Interviewer: This site on Trichinella major sperm protein mixes exposed hydrophobic side chains with charged ones and strand backbone. How does an antibody Fv cover the greasy parts while satisfying the polar groups?

The target is: MEKNSEEIAVIPKGDIWLNWPCLGDQVTNMQIINTGNRPLAWQLSSNHEERYQFMPSRGSLLGNSSVKVCITVKAFSLEAENLELIDDEIIVQWVEDREQRAKFNPKLFDQAKAKWKSVRVRYNA

The starting Fv is: VH: EVQLVESGGGLVQPGGSLRLSCAASGFSSLILETHWVRQAPGKGLEWVASIDLNSGITSYADSVKGRFTISADTSKNTAYLQMNSLRAEDTAVYYCARVHAGGSGDSENAVYFKYWGQGTLVTVSS VL: DIQMTQSPSSLSASVGDRVTITCRASQSDIEDLAWYQQKPGKAPKLLIYSIDELKSGVPSRFSGSRSGTDFTLTISSLQPEDFATYYCQQSDDTPTFGQGTKVEIK

This is the structural model for those sequences.
Amino acid sequence: MEKNSEEIAVIPKGDIWLNWPCLGDQVTNMQIINTGNRPLAWQLSSNHEERYQFMPSRGSLLGNSSVKVCITVKAFSLEAENLELIDDEIIVQWVEDREQRAKFNPKLFDQAKAKWKSVRVRYNA
Amino acid sequence: EVQLVESGGGLVQPGGSLRLSCAASGFSSLILETHWVRQAPGKGLEWVASIDLNSGITSYADSVKGRFTISADTSKNTAYLQMNSLRAEDTAVYYCARVHAGGSGDSENAVYFKYWGQGTLVTVSS
Amino acid sequence: DIQMTQSPSSLSASVGDRVTITCRASQSDIEDLAWYQQKPGKAPKLLIYSIDELKSGVPSRFSGSRSGTDFTLTISSLQPEDFATYYCQQSDDTPTFGQGTKVEIK
């Protein structure tokens, strides 16, 4: 039985690590790779949109292509005992562009159930 | 702080209807799916329905298809379960749950119920 | 639907015991599994996702593993707060739960 069918790969494969305390903005990167042949529309979100900014935050990915995303983490504070309870995620959502268009079309996300992967964000103490 | 609060449960006769609500707070942006999961007294957990909050696409367990309708009003951060033609076997505590993708990198569209309400009891009895 | 057969349905154990709960999937292509703890009168609480990833704040005495279609939750040294019912859950297509395992004090 063939196991599928990772359409999107994310680098790093593991967690994204940042430094604690986050007293000023920190910058890191992730890479989103379309491992298949069909164009995809993709977008990023987080369960903490007040903290995480993405550049770019959405776009189109042709087959066998990739994009590097700059992640900016805004300064924030937590009580020290709550650091190990951080549950921050970055979500990559995507849909196929069955008409094989290369330009981002946001209506595709209203018309089909998107696929997704998540990346957990952790902070070094 | 993330919270889910169910309401609308109660006692209803067979063939009756109820509408459950699930009010969410503290969910600013990461909204993938809302689900209903029920638990009959003394029994295990049973998935009931889901809605994808972006596309509005819904899914239902076979035991409730045609009788239950899940919906959401994202402007109010509230999901609903309209339950019609209720039967004794629908008696349960109904939980709403929200998905966060969880995990890193390898699994697509994994559904993990990270957030749960406290449940609302529906009793279907004559 | 994918059936999840959970065993045992109940067990008795003492504080400090190693406890193992197994969930068997009816299909071999399951890629994800979660474990939940539920205490009487409370909602379930996610312990483990993605087979072996501990949710934040869950004690390290909990672990998950897989062998083929068998998925295992292990509590390495049972504590008083661990007496509860445990459920596995898969989400390929539609979510389905195992029937639960009640862990009771001996």

Designer: That is the question for each mutation, and every structure and binding effect here comes from computation rather than measurement. Binder residues carry HC or LC, for heavy or light chain; all others are the target's. Numbering is sequential along each chain.

Interviewer: What do HC T58A, HC V99I and HC E108V do together?

Designer: The mutant is predicted to bind better and becomes the incumbent, the design to beat. HC I99 rests against W116, which valine only grazes. HC V108 gives up a hydrogen bond to the E7 backbone but adds K115 to its packing against W94 and K117. HC position 58 makes no lasting contact either way. Better hydrophobic coverage may explain the gain, though no single mutation can take credit.

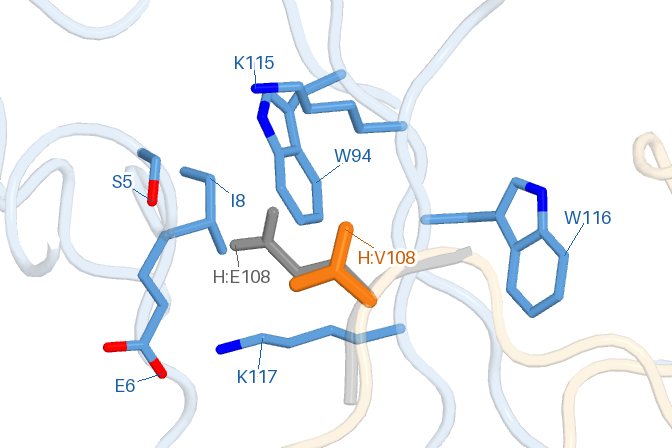
HC E108V near target W94, K115 and K117, with the old side chain gray, the new one orange and target residues blue. Here and below, any dashes link polar atoms that lie close in one sampled model; the description keeps to bonds found in a majority of the models.

Interviewer: What about HC S29Y, HC L30Q and HC N109S?

Designer: Predicted binding is about the same, so the incumbent stays. HC Y29 spreads over S46, N47, E49 and I91, where serine makes little contact, but HC Q30 loses leucine's contact with S45. HC S109 keeps the backbone pairing with W116 while releasing A114 and K115. Gains and losses may cancel.

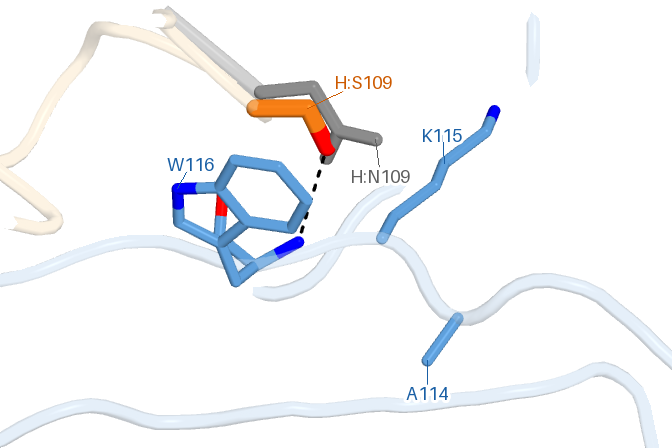
HC N109S beside target A114, K115 and W116.

Interviewer: And HC L30N with HC I57F and LC Y49F?

Designer: This mutant ties with the incumbent in silico and is set aside. HC N30 leaves S45, and HC F57 holds K113 but not A112. Lacking the hydroxyl, LC F49 loses the hydrogen bond to R120. New backbone bonds, from LC L54 to R120 and HC A101 to S118, may compensate.

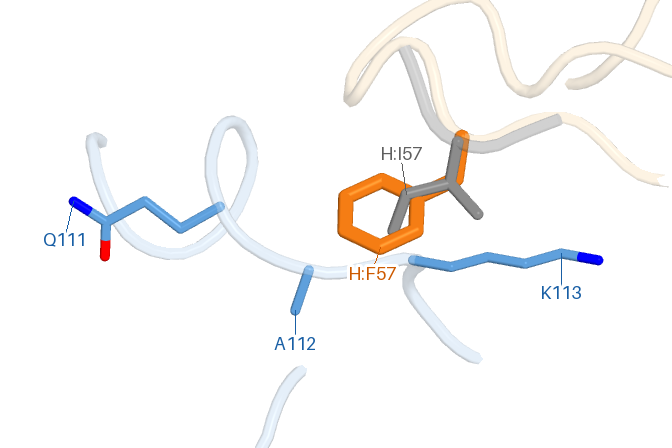
HC I57F beside target Q111, A112 and K113.

Interviewer: How does HC L30I fare alone?

Designer: The modelled interaction hardly changes, so leucine remains. Isoleucine trades S45 for S46, N47 and I91, but the broader contact brings no evident benefit.

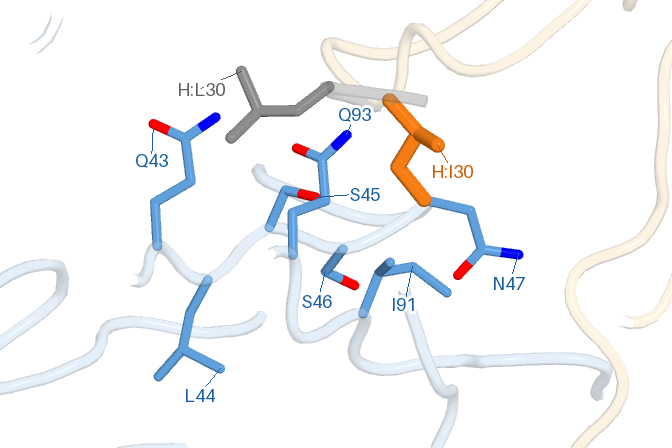
HC L30I near target S45, S46, N47 and I91.

Interviewer: What does HC S28N do?

Designer: It is computed to be neutral and is not kept. Asparagine lies against E49, as serine does, and adds hydrogen bonds to E49 and the S46 backbone. These may merely replace bonds to water.

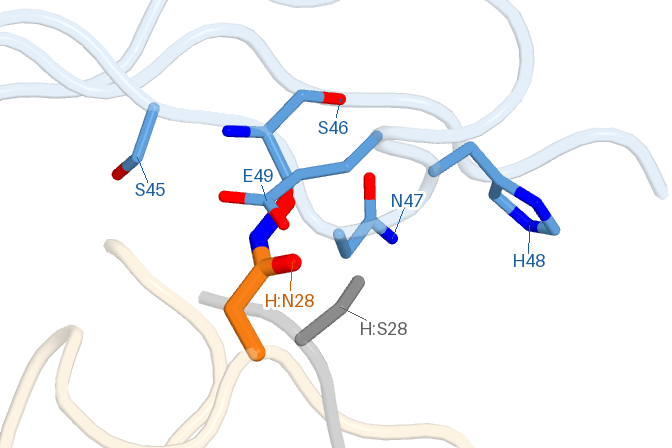
HC S28N near target S46, N47 and E49.

Interviewer: And HC S104D, in the third HC loop?

Designer: It is expected to enhance affinity and joins the incumbent. Serine brushes S118; aspartate brushes K13 and G14 too. Elsewhere, HC L32 gains contact with Q93, and the HC A101 backbone bonds to S118. A negative charge near K13 plausibly helps, although such light contacts cannot settle the reason.

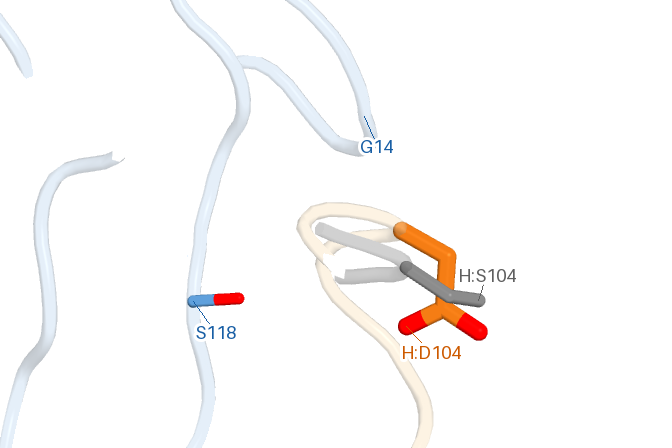
HC S104D beside target G14 and S118.

Interviewer: What happens with LC Y49I, in the framework?

Designer: Expected affinity holds level, and the incumbent keeps tyrosine. Isoleucine loses the hydrogen bond to R120, while HC D104 gains a backbone bond with G14. The tyrosine's bond seems dispensable.

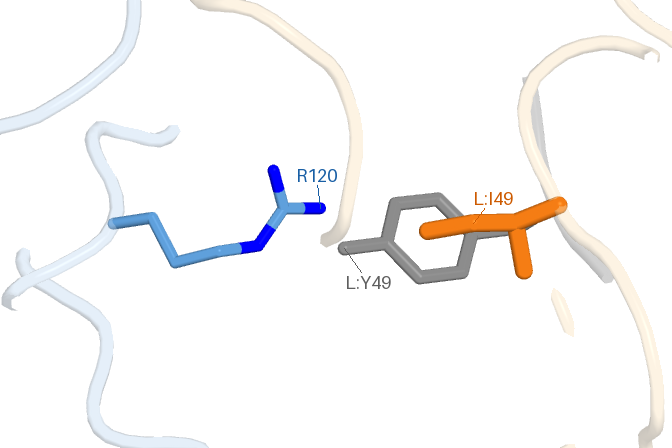
LC Y49I with target R120.

Interviewer: And LC D32N?

Designer: The modelled interaction gets stronger, making this the new incumbent. Neither residue holds a contact with the target, so direct contacts don't explain it. Elsewhere, HC S28 gains bonds to the N47 and E49 backbones and HC D104 pairs with G14, while HC N109 releases A114. Removing the charge may shift how the loops settle.

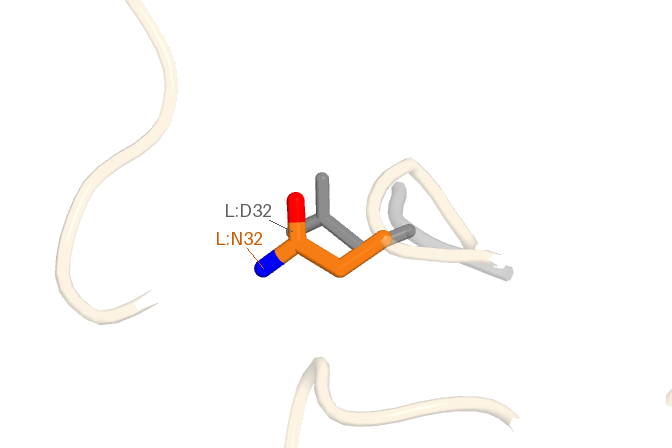
LC D32N, with no target residue close enough to draw.

Interviewer: How about HC L32N?

Designer: That mutant is predicted to bind worse and is dropped. Leucine nestles against I91, Q93 and W116, whereas asparagine engages none of them. The two are similar in size, which suggests that this patch needs a nonpolar partner.

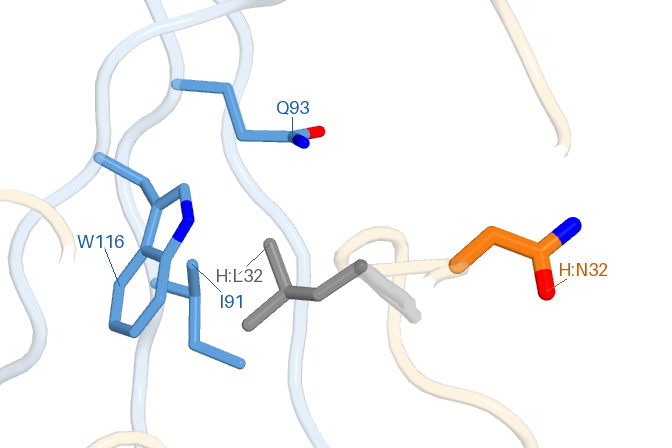
HC L32N with target I91, Q93 and W116.

Interviewer: What comes of HC L30I, HC D104S and LC N32P?

Designer: The combination underperforms in silico, so the incumbent stands. HC I30 reaches S46, N47 and I91, while the incumbent's leucine has no stable partner. HC S104 touches G14 but lacks aspartate's backbone bonds with G14 and S118, and LC position 32 stays off the target. Since HC L30I alone looks neutral, suspicion falls on the other two mutations.

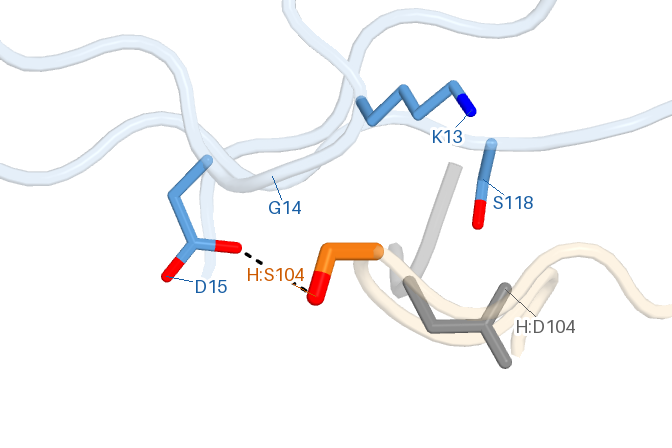
HC D104S near target K13, G14, D15 and S118.

Interviewer: And HC L32R, HC N109G and LC E31D?

Designer: Together they are expected to reduce affinity sharply, and none is kept. HC R32 abandons I91, Q93 and W116. HC G109 still pairs with the W116 backbone but has no side chain to lay against K115 and W116. LC D31 gains a salt bridge to K3, apparently too little to repay the lost packing.

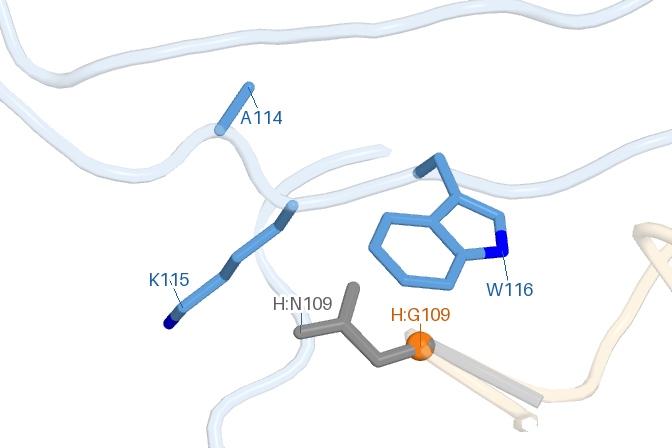
HC N109G beside target A114, K115 and W116.

Interviewer: What about HC S29K, HC S55G and HC N109K?

Designer: This set is computed to be highly unfavorable and is discarded. In the incumbent, HC S29 meets S46 and E49, HC S55 skims the region around A112, and HC N109 lies against K115 and W116. The mutant cannot be placed reliably, so its contacts are unknown. Repulsion between HC K109 and target K115 is only a guess.

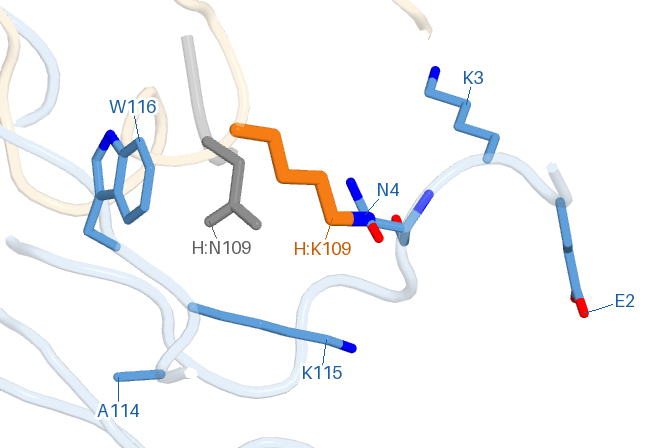
HC N109K, laid onto the incumbent's pose, near target K3, K115 and W116.

Interviewer: And HC A101K, HC G105Q and LC Y49E?

Designer: The modelled interaction gets much weaker, leaving the incumbent in place. HC K101 swaps alanine's backbone bond to E89 for packing against I91 and W116 through S118. HC Q105 keeps glycine's pairing with S118 and adds contacts including V10, K13 and V119. However, LC E49 loses R120, and HC S28 and HC S29 lose bonds to the target backbone. The added bulk may pry the first HC loop out of position.

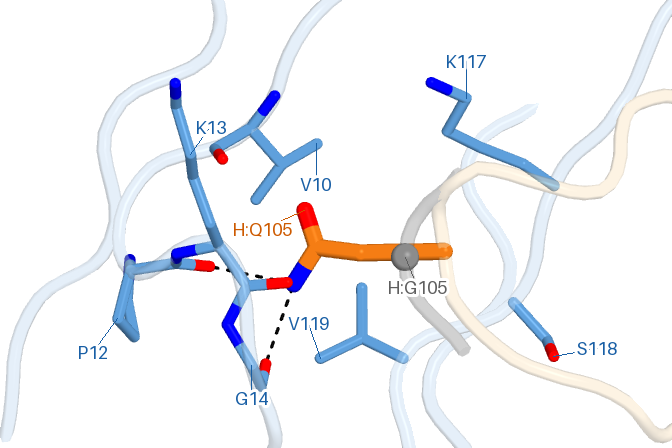
HC G105Q among target V10, K13, S118 and V119.

Interviewer: What does HC D104V do?

Designer: The mutant is predicted to bind worse, so aspartate stays. Valine only grazes G14, and the backbone bonds with G14 and S118 disappear. Since serine also trails aspartate, the charge or the loop shape it supports probably matters.

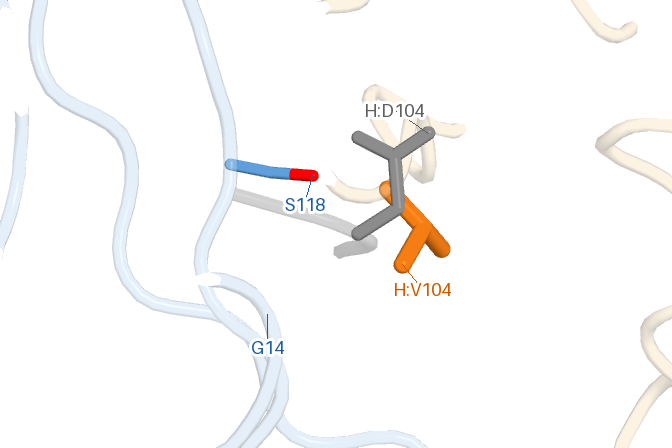
HC D104V beside target G14 and S118.

Interviewer: Which design comes out best?

Designer: The incumbent carrying HC T58A, HC V99I, HC S104D, HC E108V and LC D32N. It is predicted to bind far better than the start, with a confidently modelled interface.

Its sequence is: VH: EVQLVESGGGLVQPGGSLRLSCAASGFSSLILETHWVRQAPGKGLEWVASIDLNSGIASYADSVKGRFTISADTSKNTAYLQMNSLRAEDTAVYYCARIHAGGDGDSVNAVYFKYWGQGTLVTVSS VL: DIQMTQSPSSLSASVGDRVTITCRASQSDIENLAWYQQKPGKAPKLLIYSIDELKSGVPSRFSGSRSGTDFTLTISSLQPEDFATYYCQQSDDTPTFGQGTKVEIK

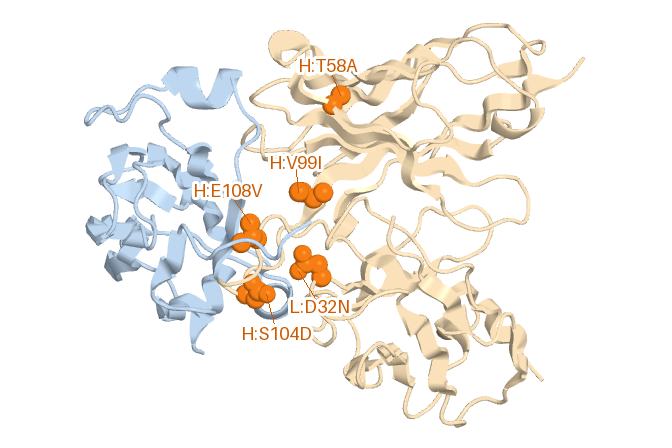
The whole final complex, with the target pale blue, the binder pale orange and side chains that differ from the start as orange spheres.

Interviewer: So what does this target want from a binder?

Designer: The predictions favor nonpolar side chains around its tryptophans: HC L32 against I91 and W116 and, supported only as part of a group, HC I99 on W116 and HC V108 on W94. They favor backbone pairing from the third HC loop, with HC D104 bonding to G14 and S118, HC G105 to S118 and HC N109 to W116. Neutral LC N32 is preferred over aspartate, apparently indirectly. Salt bridges link HC E33 to K113, HC D106 to K13 and HC K114 to D87, though no mutant tests them.

The predictions argue against polar residues at HC position 32 and against serine or valine at HC position 104. Less certainly, because the mutations come in groups, they disfavor bulk at HC positions 101 and 105 and glycine or lysine at HC position 109. Extra contacts from HC positions 28 to 30 bring no predicted gain.